A lone glutamate sits among the many arginines of one surface of HxlR, an HTH-type transcriptional activator from Desulfovibrionaceae. That surface is the target here, and the binder is an antibody Fv made of a VH and a VL chain. All structures and outcomes are computed rather than measured, with each effect judged at the predicted interface.

Target sequence: MKTAIAPCAVKELGDKRYRCFFELTLLVMGGKWKPIVIYHLGRAGVMRFSELRRSMAGVTERMLARQLRELEADGIVTRTVFREVPPRVEYALTDLGRGLVPILEELRDWGAAYEQAMDAEGRFRGPGYENPVPGLRSAV

Starting Fv: VH: EVQLVESGGGLVQPGGSLRLSCAASGFSISDYEMHWVRQAPGKGLEWVAVIDLLDDTIAYADSVKGRFTISADTSKNTAYLQMNSLRAEDTAVYYCARREESELFGFFYWGQGTLVTVSS VL: DIQMTQSPSSLSASVGDRVTITCRASQDVDDFFAWYQQKPGKAPKLLIYSATDLQSGVPSRFSGSGSGTDFTLTISSLQPEDFATYYCQQSDSFPYTFGQGTKVEIK

This is the structural model for those sequences.
């Protein structure tokens, strides 16, 4: 089938290329790990790297480091290095990054509704099967 | 104060076994990558193995895969290196080392080392 | 495995000299990279972490530069206590690997 629809113009913001704002949002905060990082920082305010790792079971050190580096480069998190021995490093959301927290809360709420729908269809499994990796599961 | 103390080195015959210990104090090993690095007499540094309990990472250098096993006991705050089927080329000073957070790429703390000599 | 190649393997220098040691990674390791100093009979000592960041207690005459594949350790004015062997190391991927070492000797 030959389609006559002309492609939308590509926009550029730094190294990001996109056509619509939804694509830009996904480039900034999309993927498995970035939303989870932002969510935890939104709840805790300030976290050290090891605290993020502990809260995010299944993430490797290298993967988390790259996610945080990208979030910092995109203006979503701040990284603060305190000159002690050894240096203490803390992460927090910027004001721009904090604006994502309500959006992520809506995504979490949708996830809860989805789980409930899958339970009603008999596709949900109990704690032994669905036990998340420890760092993903809240202690509350 | 952070401290790492290796023990368990000694003289062993080829084909023998040793278990090295790295007793940690001043921090919990469950929060950090713990590494073994060795240095043969007159030679450079060679990374041997890592254990990280937070993300279940265990990895080995090719030269020791299948013969060495890294493990940890959080109740004793101690990492271990079980060395089996030892060869003469395993003769080295064995250091344990702690990585800091990943944004701090380097081994900030080292033990003083324990000598393993593999010879007839 | 990522190979780390140091140059030179040894050098002779006088107190006060500027010394430059290079390390090349066989693939991009970003800044997952460190420099160590080792004196005979001692454990290695971290000098530079994350390619460019000076470890606490290390004199400011030491500096690290580079990212990706090419890294440099510079000693701006060599002191008597700086005669040692220097190692580079990548921590981008397992197995972690060290350079072969650079021995800095008094001229």
């Amino acid at each position: 089938m030959k389609t006559a629809i002309a492609p939308c113009a590509v926009k550029e913001l730094g190294d990001k290329r996109y056509r619509c704002f939804f694509e830009l949002t996904l480039l900034v905060m999309g993927g498995k790990w970035k939303p989870i990082v932002i969510y935890h920082l939104g709840r805790a305010g300030v976290m050290r790297f090891s605290e993020l790792r502990r809260s995010m079971a299944g993430v490797t050190e290298r993967m988390l480091a790259r996610q945080l580096r990208e979030l910092e480069a995109d203006g979503i998190v701040t990284r603060t290095v305190f000159r002690e021995v050894p240096p203490r490093v803390e992460y927090a959301l910027t004001d721009l990054g904090r604006g994502l927290v309500p959006i992520l809360e809506e995504l979490r709420d949708w996830g809860a509704a989805y789980e409930q729908a899958m339970d009603a269809e008999g596709r949900f499994r109990g704690p032994g099967y669905e036990n998340p990796v420890p760092g993903l599961r809240s202690a509350v | 104060e952070v401290q790492l103390v290796e023990s368990g080195g000694g003289l062993v015959q080829p084909g023998g076994s040793l278990r090295l210990s790295c007793a940690a104090s001043g921090f919990s090993i469950s929060d950090y990558e713990m590494h073994w690095v060795r240095q043969a007499p007159g030679k450079g540094l060679e990374w041997v193995a890592v254990i990280d309990l937070l993300d279940d990472t265990i990895a080995y250098a090719d030269s020791v895969k299948g013969r060495f096993t890294i493990s940890a006991d959080t109740s004793k705050n101690t990492a271990y290196l079980q060395m089996n089927s030892l060869r003469a080329e395993d003769t080295a000073v064995y250091y344990c080392a702690r990585r800091e957070e990943s944004e701090l790429f380097g081994f900030f703390y080292w033990g003083q080392g324990t000598l393993v000599t593999v010879s007839s | 495995d990522i190979q780390m190649t140091q140059s030179p393997s040894s050098l002779s220098a006088s107190v006060g000299d500027r010394v430059t040691i290079t390390c090349r990674a066989s693939q991009d390791v970003d800044d997952f990279f460190a420099w160590y100093q080792q004196k005979p009979g001692k454990a290695p000592k971290l000098l530079i972490y994350s390619a460019t960041d000076l470890q606490s207690g290390v004199p400011s005459r030491f500096s690290g530069s580079g990212s990706g594949t090419d890294f440099t350790l510079t000693i701006s004015s060599l002191q008597p206590e700086d005669f040692a062997t220097y190692y580079c190391q990548q921590s981008d991927s397992f197995p972690y690997t060290f350079g072969q070492g650079t021995k800095v000797e008094i001229k």

Residues are numbered sequentially along each chain, not by an antibody scheme. Each design is built on, and compared with, the best one so far, called the baseline.

The first design substitutes Y to D at position 109 of VH, where the tyrosine rests against target P86. With this substitution in place, predicted binding falls. The complex cannot be modelled with confidence, so the new contacts are unknown, but a short, charged side chain is plausibly a poor replacement for a ring lying on proline. Y109 stays.

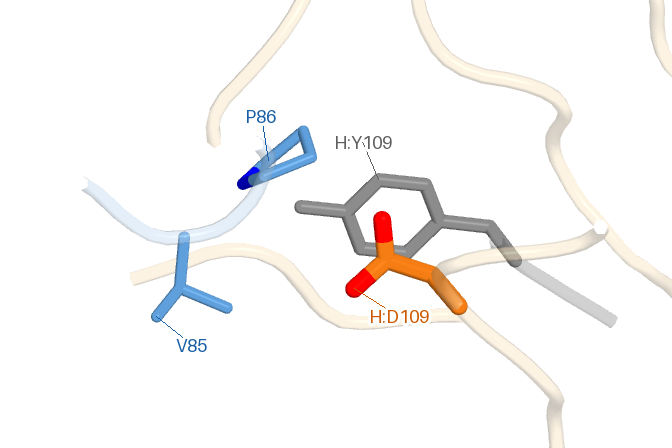
Y to D at position 109 of VH, near target V85 and P86, with the old side chain gray, the new one orange and target residues blue. Each close-up shows one of several predicted models, with close polar atoms joined by dashes; the text counts only contacts that most of the models share.

VL Y96 hydrogen-bonds to target R62. For Y to D at position 96, the computed call is binding essentially unchanged from the baseline. The aspartate forms a salt bridge with R62, as does VH E33, but the positive VH R99 now lies close to that arginine and VL D92 loses its backbone hydrogen bond to it. Gains and losses may cancel, and the baseline stands.

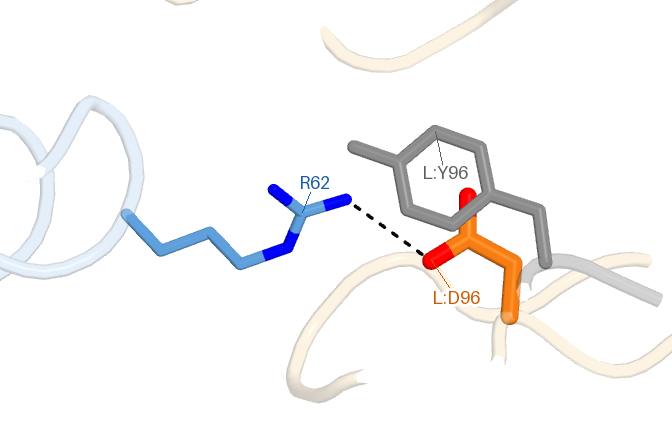
Y to D at position 96 of VL, beside target R62.

Two substitutions come together in the VH loop CDR-H3: S to E at position 102 and E to D at position 103. S102 touches target F49 and E61, with a backbone hydrogen bond to the latter, while E103 forms a salt bridge with target R79. If both are introduced, the predicted verdict is improvement. E102 pairs with target R48, hydrogen-bonds to the backbone of F49 and touches V89. D103 nestles against target F49 and Y91, bridges R69 and R79, and hydrogen-bonds to Y91 and, through a backbone contact, R79. These acids seem well matched to the surrounding arginines, though neither can take the credit alone. Both enter the baseline.

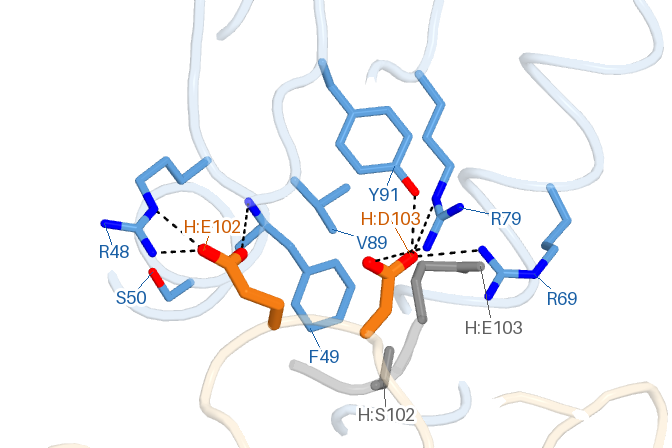
S to E at position 102 and E to D at position 103 of VH, among target R48, F49, R69, R79, V89 and Y91.

In VL, F32 lies against target A65 and R66, and the framework residue Y49 against target P87. The next design makes F to A at position 32 and Y to M at position 49. The direction of predicted binding is steeply downward. No reliable binding arrangement emerges. Removing both rings probably strips away supporting surface, but their shares of the loss cannot be separated. Neither substitution is kept.

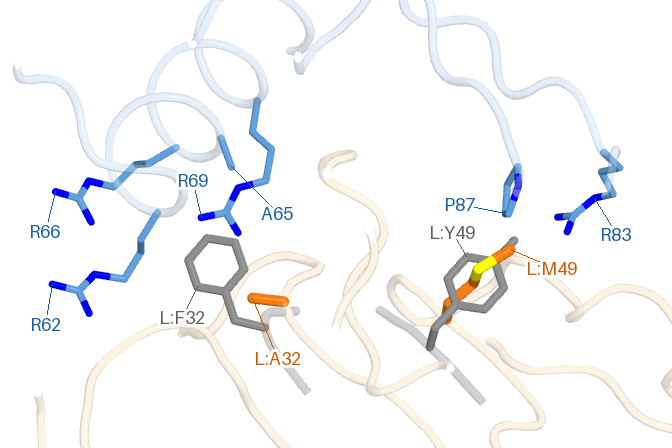
F to A at position 32 and Y to M at position 49 of VL, with target A65, R66, R69, R83 and P87.

Another pair, in VH, is D to E at position 103 and F to I at position 108. D103 holds its network with target F49, R69, R79 and Y91, and F108 leans on target P87. On a first reading of the prediction, the pair seems to hurt binding badly. E103 now touches only target A65, I108 meets target P86, and VH L104 leaves target V89. A longer acid may not fit where aspartate does, although the missing ring could also be responsible. Both are discarded.

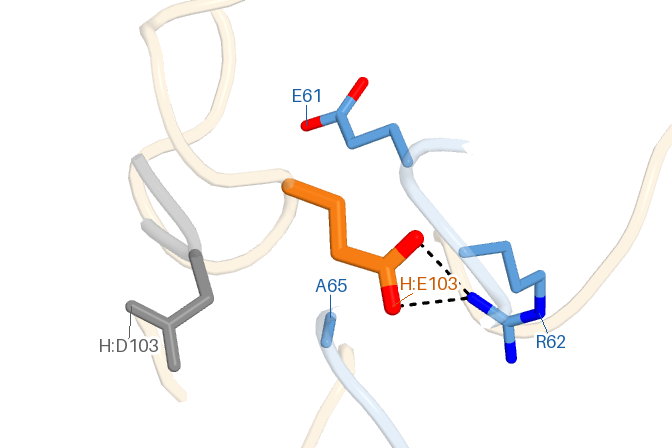
D to E at position 103 of VH, with the old binder laid onto the new pose near target E61, R62 and A65.

VH E101 touches target S50 and forms a salt bridge with target R54. With E to D at position 101 applied, binding is expected to be roughly maintained. The shorter acid loses the bridge and only grazes target F49 and S50. That ion pair presumably adds little, as is common when water competes for the charges. The baseline keeps E101.

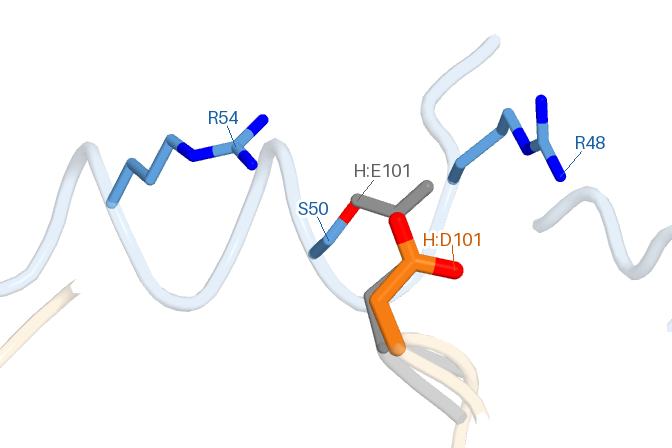
E to D at position 101 of VH, with target R48, S50 and R54.

VH R98 makes only marginal contact with target P86, whereas VH F105 sits against target E61 and A65. With R to Y at position 98 and F to L at position 105 in place, modelled binding falls sharply. The Fv is placed too uncertainly to read its contacts. The arginine may support the base of CDR-H3 and the ring may supply packing, but this design cannot tell the two apart. It is set aside.

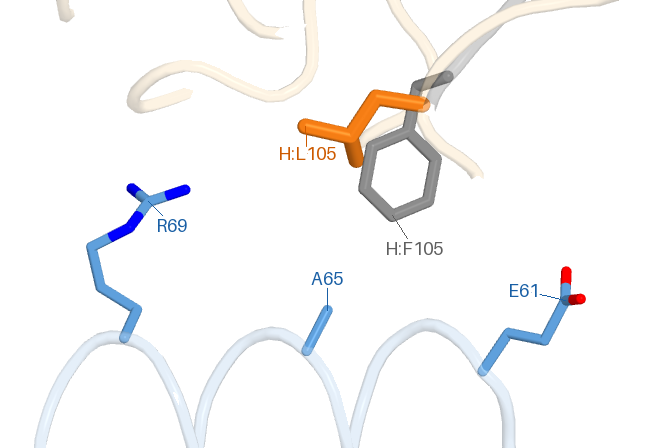
F to L at position 105 of VH, with target E61, A65 and R69.

VL D30 forms a salt bridge with target R66 in the baseline. For D to L at position 30, the computed call is improved binding. Leucine lies along target R66 and R69, and the neighbouring VL F32 gains contact with R69. Arginine has a hydrocarbon stem as well as a charged tip, and nonpolar packing here is apparently worth more than the ion pair. L30 joins the baseline.

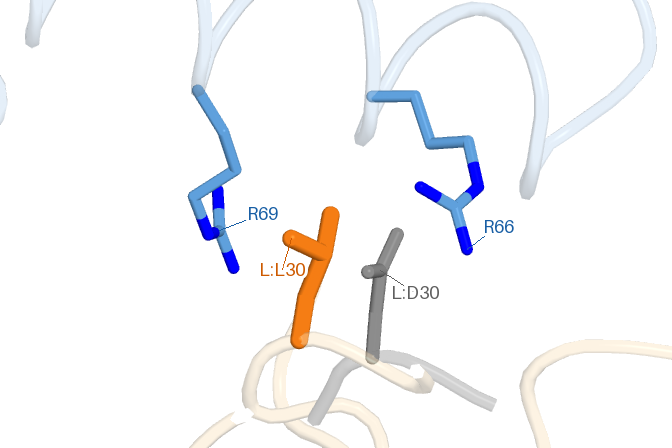
D to L at position 30 of VL, beside target R66 and R69.

VL F32 now spans target A65, R66 and R69. If F to L at position 32 is introduced, the predicted verdict is severe impairment. Leucine scarcely reaches R69, and VH E102 loses contact with target R88, despite new packing by VL D31 and Y49. Hydrophobicity alone seems insufficient: covering this stretch of helix probably takes a broad, flat ring. F32 is retained.

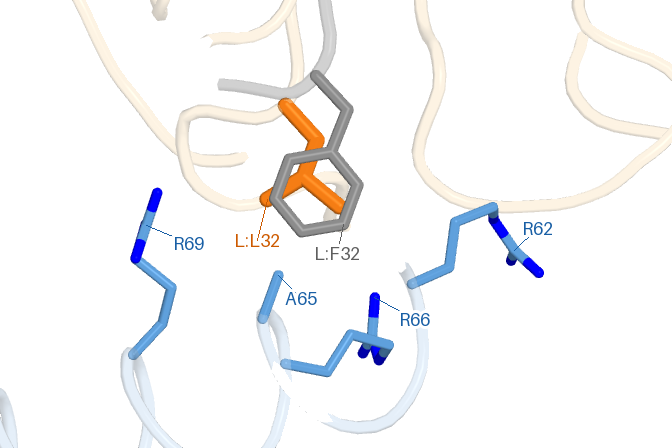
F to L at position 32 of VL, with target R62, A65, R66 and R69.

F to L at position 105 of VH is next made alone, replacing the ring that meets target E61 and A65. Predicted binding moves downward. Leucine contacts target P87 instead, VH L104 gains contact with target E61 and R62, and VH E102 and D103 each lose part of their network. The phenylalanine likely helps hold the loop in register, and it stays.

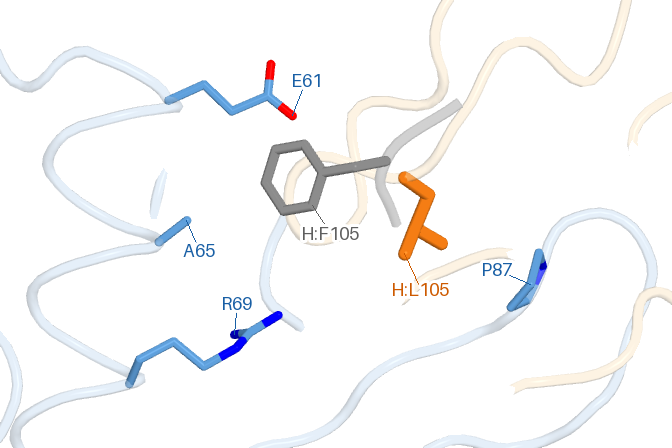
F to L at position 105 of VH, with target E61, A65, R69 and P87.

VH R99 forms a salt bridge with target E61, the lone glutamate, but also lies near the positive target R62. At a glance, R to Q at position 99 seems to help modelled binding. Glutamine rests against E61 and hydrogen-bonds to it. A neutral amide can engage the acid without repelling the arginine next door, which probably explains the gain. Q99 is carried forward.

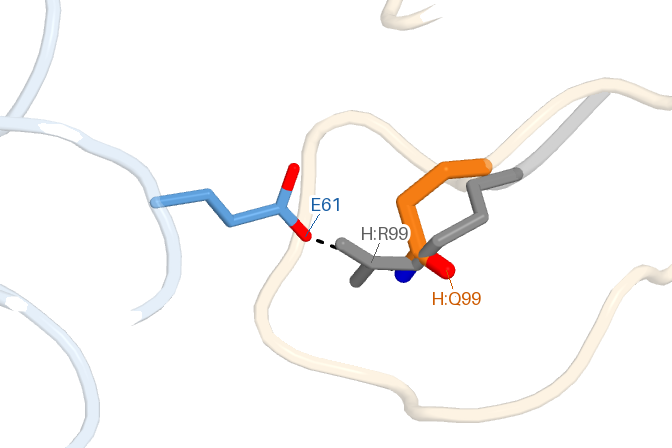
R to Q at position 99 of VH, beside target E61.

VL S91 just brushes target R62. With S to N at position 91 applied, binding is expected to be reduced. Asparagine is similarly peripheral, while VH D103 loses its backbone hydrogen bond to target R79 and VH F105 gains contact with target E61. The local contacts do not explain the decline. The baseline is unchanged.

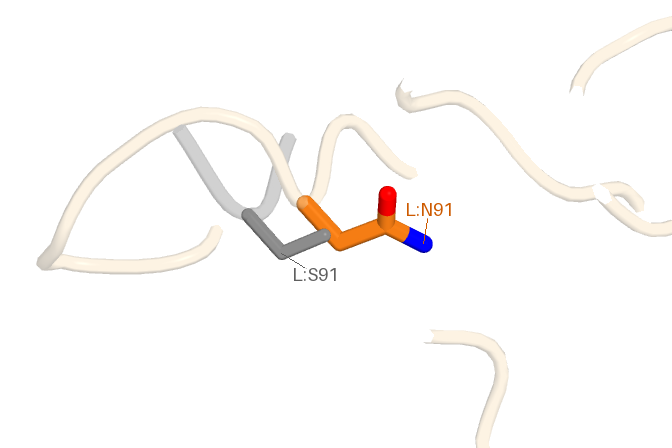
S to N at position 91 of VL, with no target residue close enough to be drawn.

The next design combines E to S at position 101 of VH with S to Y at position 91 of VL. E101 currently bridges target R48 and R54 and touches S50, and S91 skims target R62. With both in place, predicted binding stays about level. Neither new residue makes more than glancing contact, and VH Q99 loses its hydrogen bond to target E61. The bridges of E101 again look dispensable, and bulk alone seems not to be the problem at VL position 91, though the substitutions could offset each other. Neither is adopted.

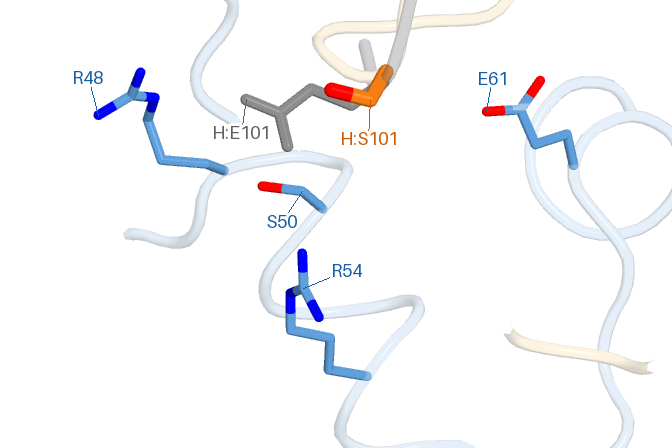
E to S at position 101 of VH, with target R48, S50, R54 and E61.

VH L104 lies on target P87 and V89. For L to I at position 104, the computed call is binding on a par with the baseline. Isoleucine keeps P87 but loses V89, while VH E100 picks up target P86 and VL D53 touches target R83. This nonpolar patch appears to accept either isomer. L104 remains.

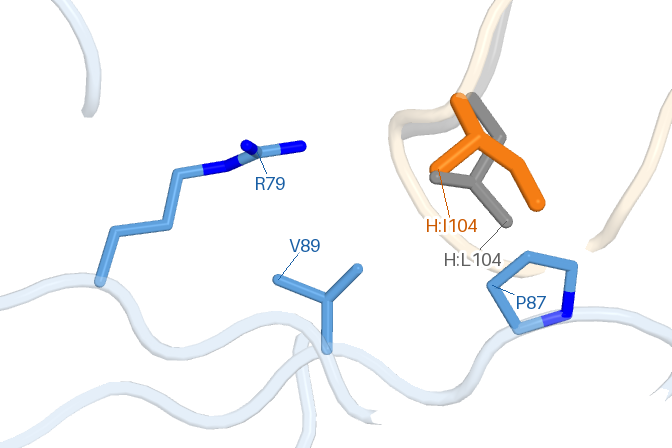
L to I at position 104 of VH, with target R79, P87 and V89.

VH E33 forms a salt bridge with target R62 while lying near the like charge of target E61. If E to N at position 33 is introduced, the predicted verdict is a large loss of binding. Asparagine hydrogen-bonds to E61 but gives up R62, and contacts shift along CDR-H3, where VH E102 loses its hold on target S50 and R88. The bridge probably outweighs the repulsion and may help position the Fv, so removing a like charge does not always pay. E33 is kept.

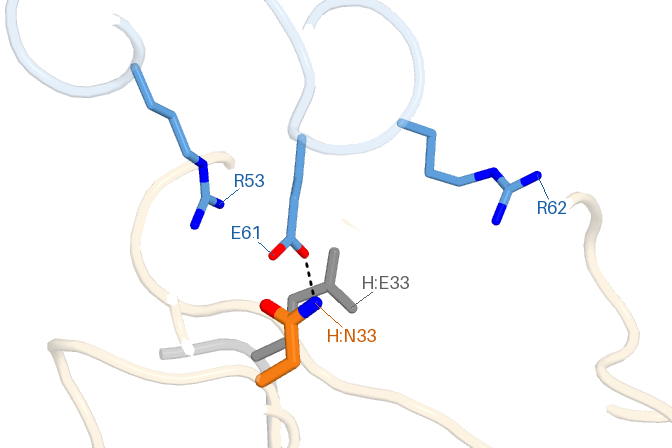
E to N at position 33 of VH, with target R53, E61 and R62.

The best design overall carries Q99, E102 and D103 in VH and L30 in VL. Its interface is modelled with confidence, and it is predicted to bind far better than the starting Fv.

Final Fv: VH: EVQLVESGGGLVQPGGSLRLSCAASGFSISDYEMHWVRQAPGKGLEWVAVIDLLDDTIAYADSVKGRFTISADTSKNTAYLQMNSLRAEDTAVYYCARQEEEDLFGFFYWGQGTLVTVSS VL: DIQMTQSPSSLSASVGDRVTITCRASQDVLDFFAWYQQKPGKAPKLLIYSATDLQSGVPSRFSGSGSGTDFTLTISSLQPEDFATYYCQQSDSFPYTFGQGTKVEIK

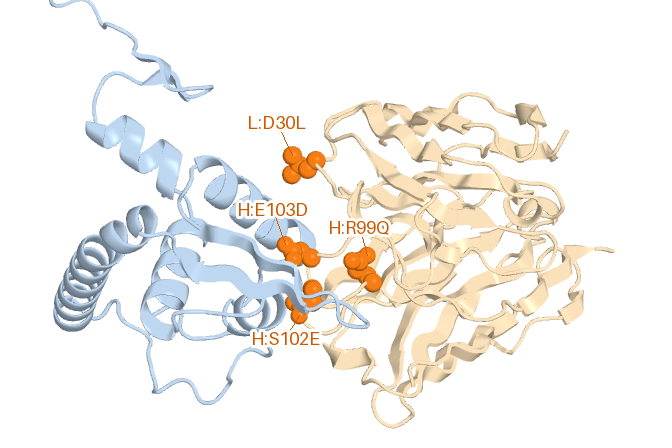
The whole final complex, with the target pale blue, the binder pale orange and the side chains that differ from the start as orange spheres.

The predictions favor a binder that meets this target's arginines with well-placed acids. In VH, these are E33 for target R62, and the pair E102 and D103 for target R48, R69 and R79. VH D31, D52 and D55 and VL D31, D53 and D92 also form salt bridges, though their worth is untested. Charge is not preferred everywhere: a neutral glutamine at VH position 99 suits target E61, and a leucine at VL position 30 suits the flank of target R66.

The predictions also favor aromatic rings, with VL F32 and VH F105 on the helix around target A65, and tyrosine over aspartate at VH position 109. VH position 101 tolerates smaller polar residues, and VH position 104 takes leucine or isoleucine. The changes to avoid are trading those rings for smaller side chains, putting asparagine at VH position 33 or VL position 91, lengthening VH D103 while removing the ring of VH F108, and leaving a positive charge beside target R62.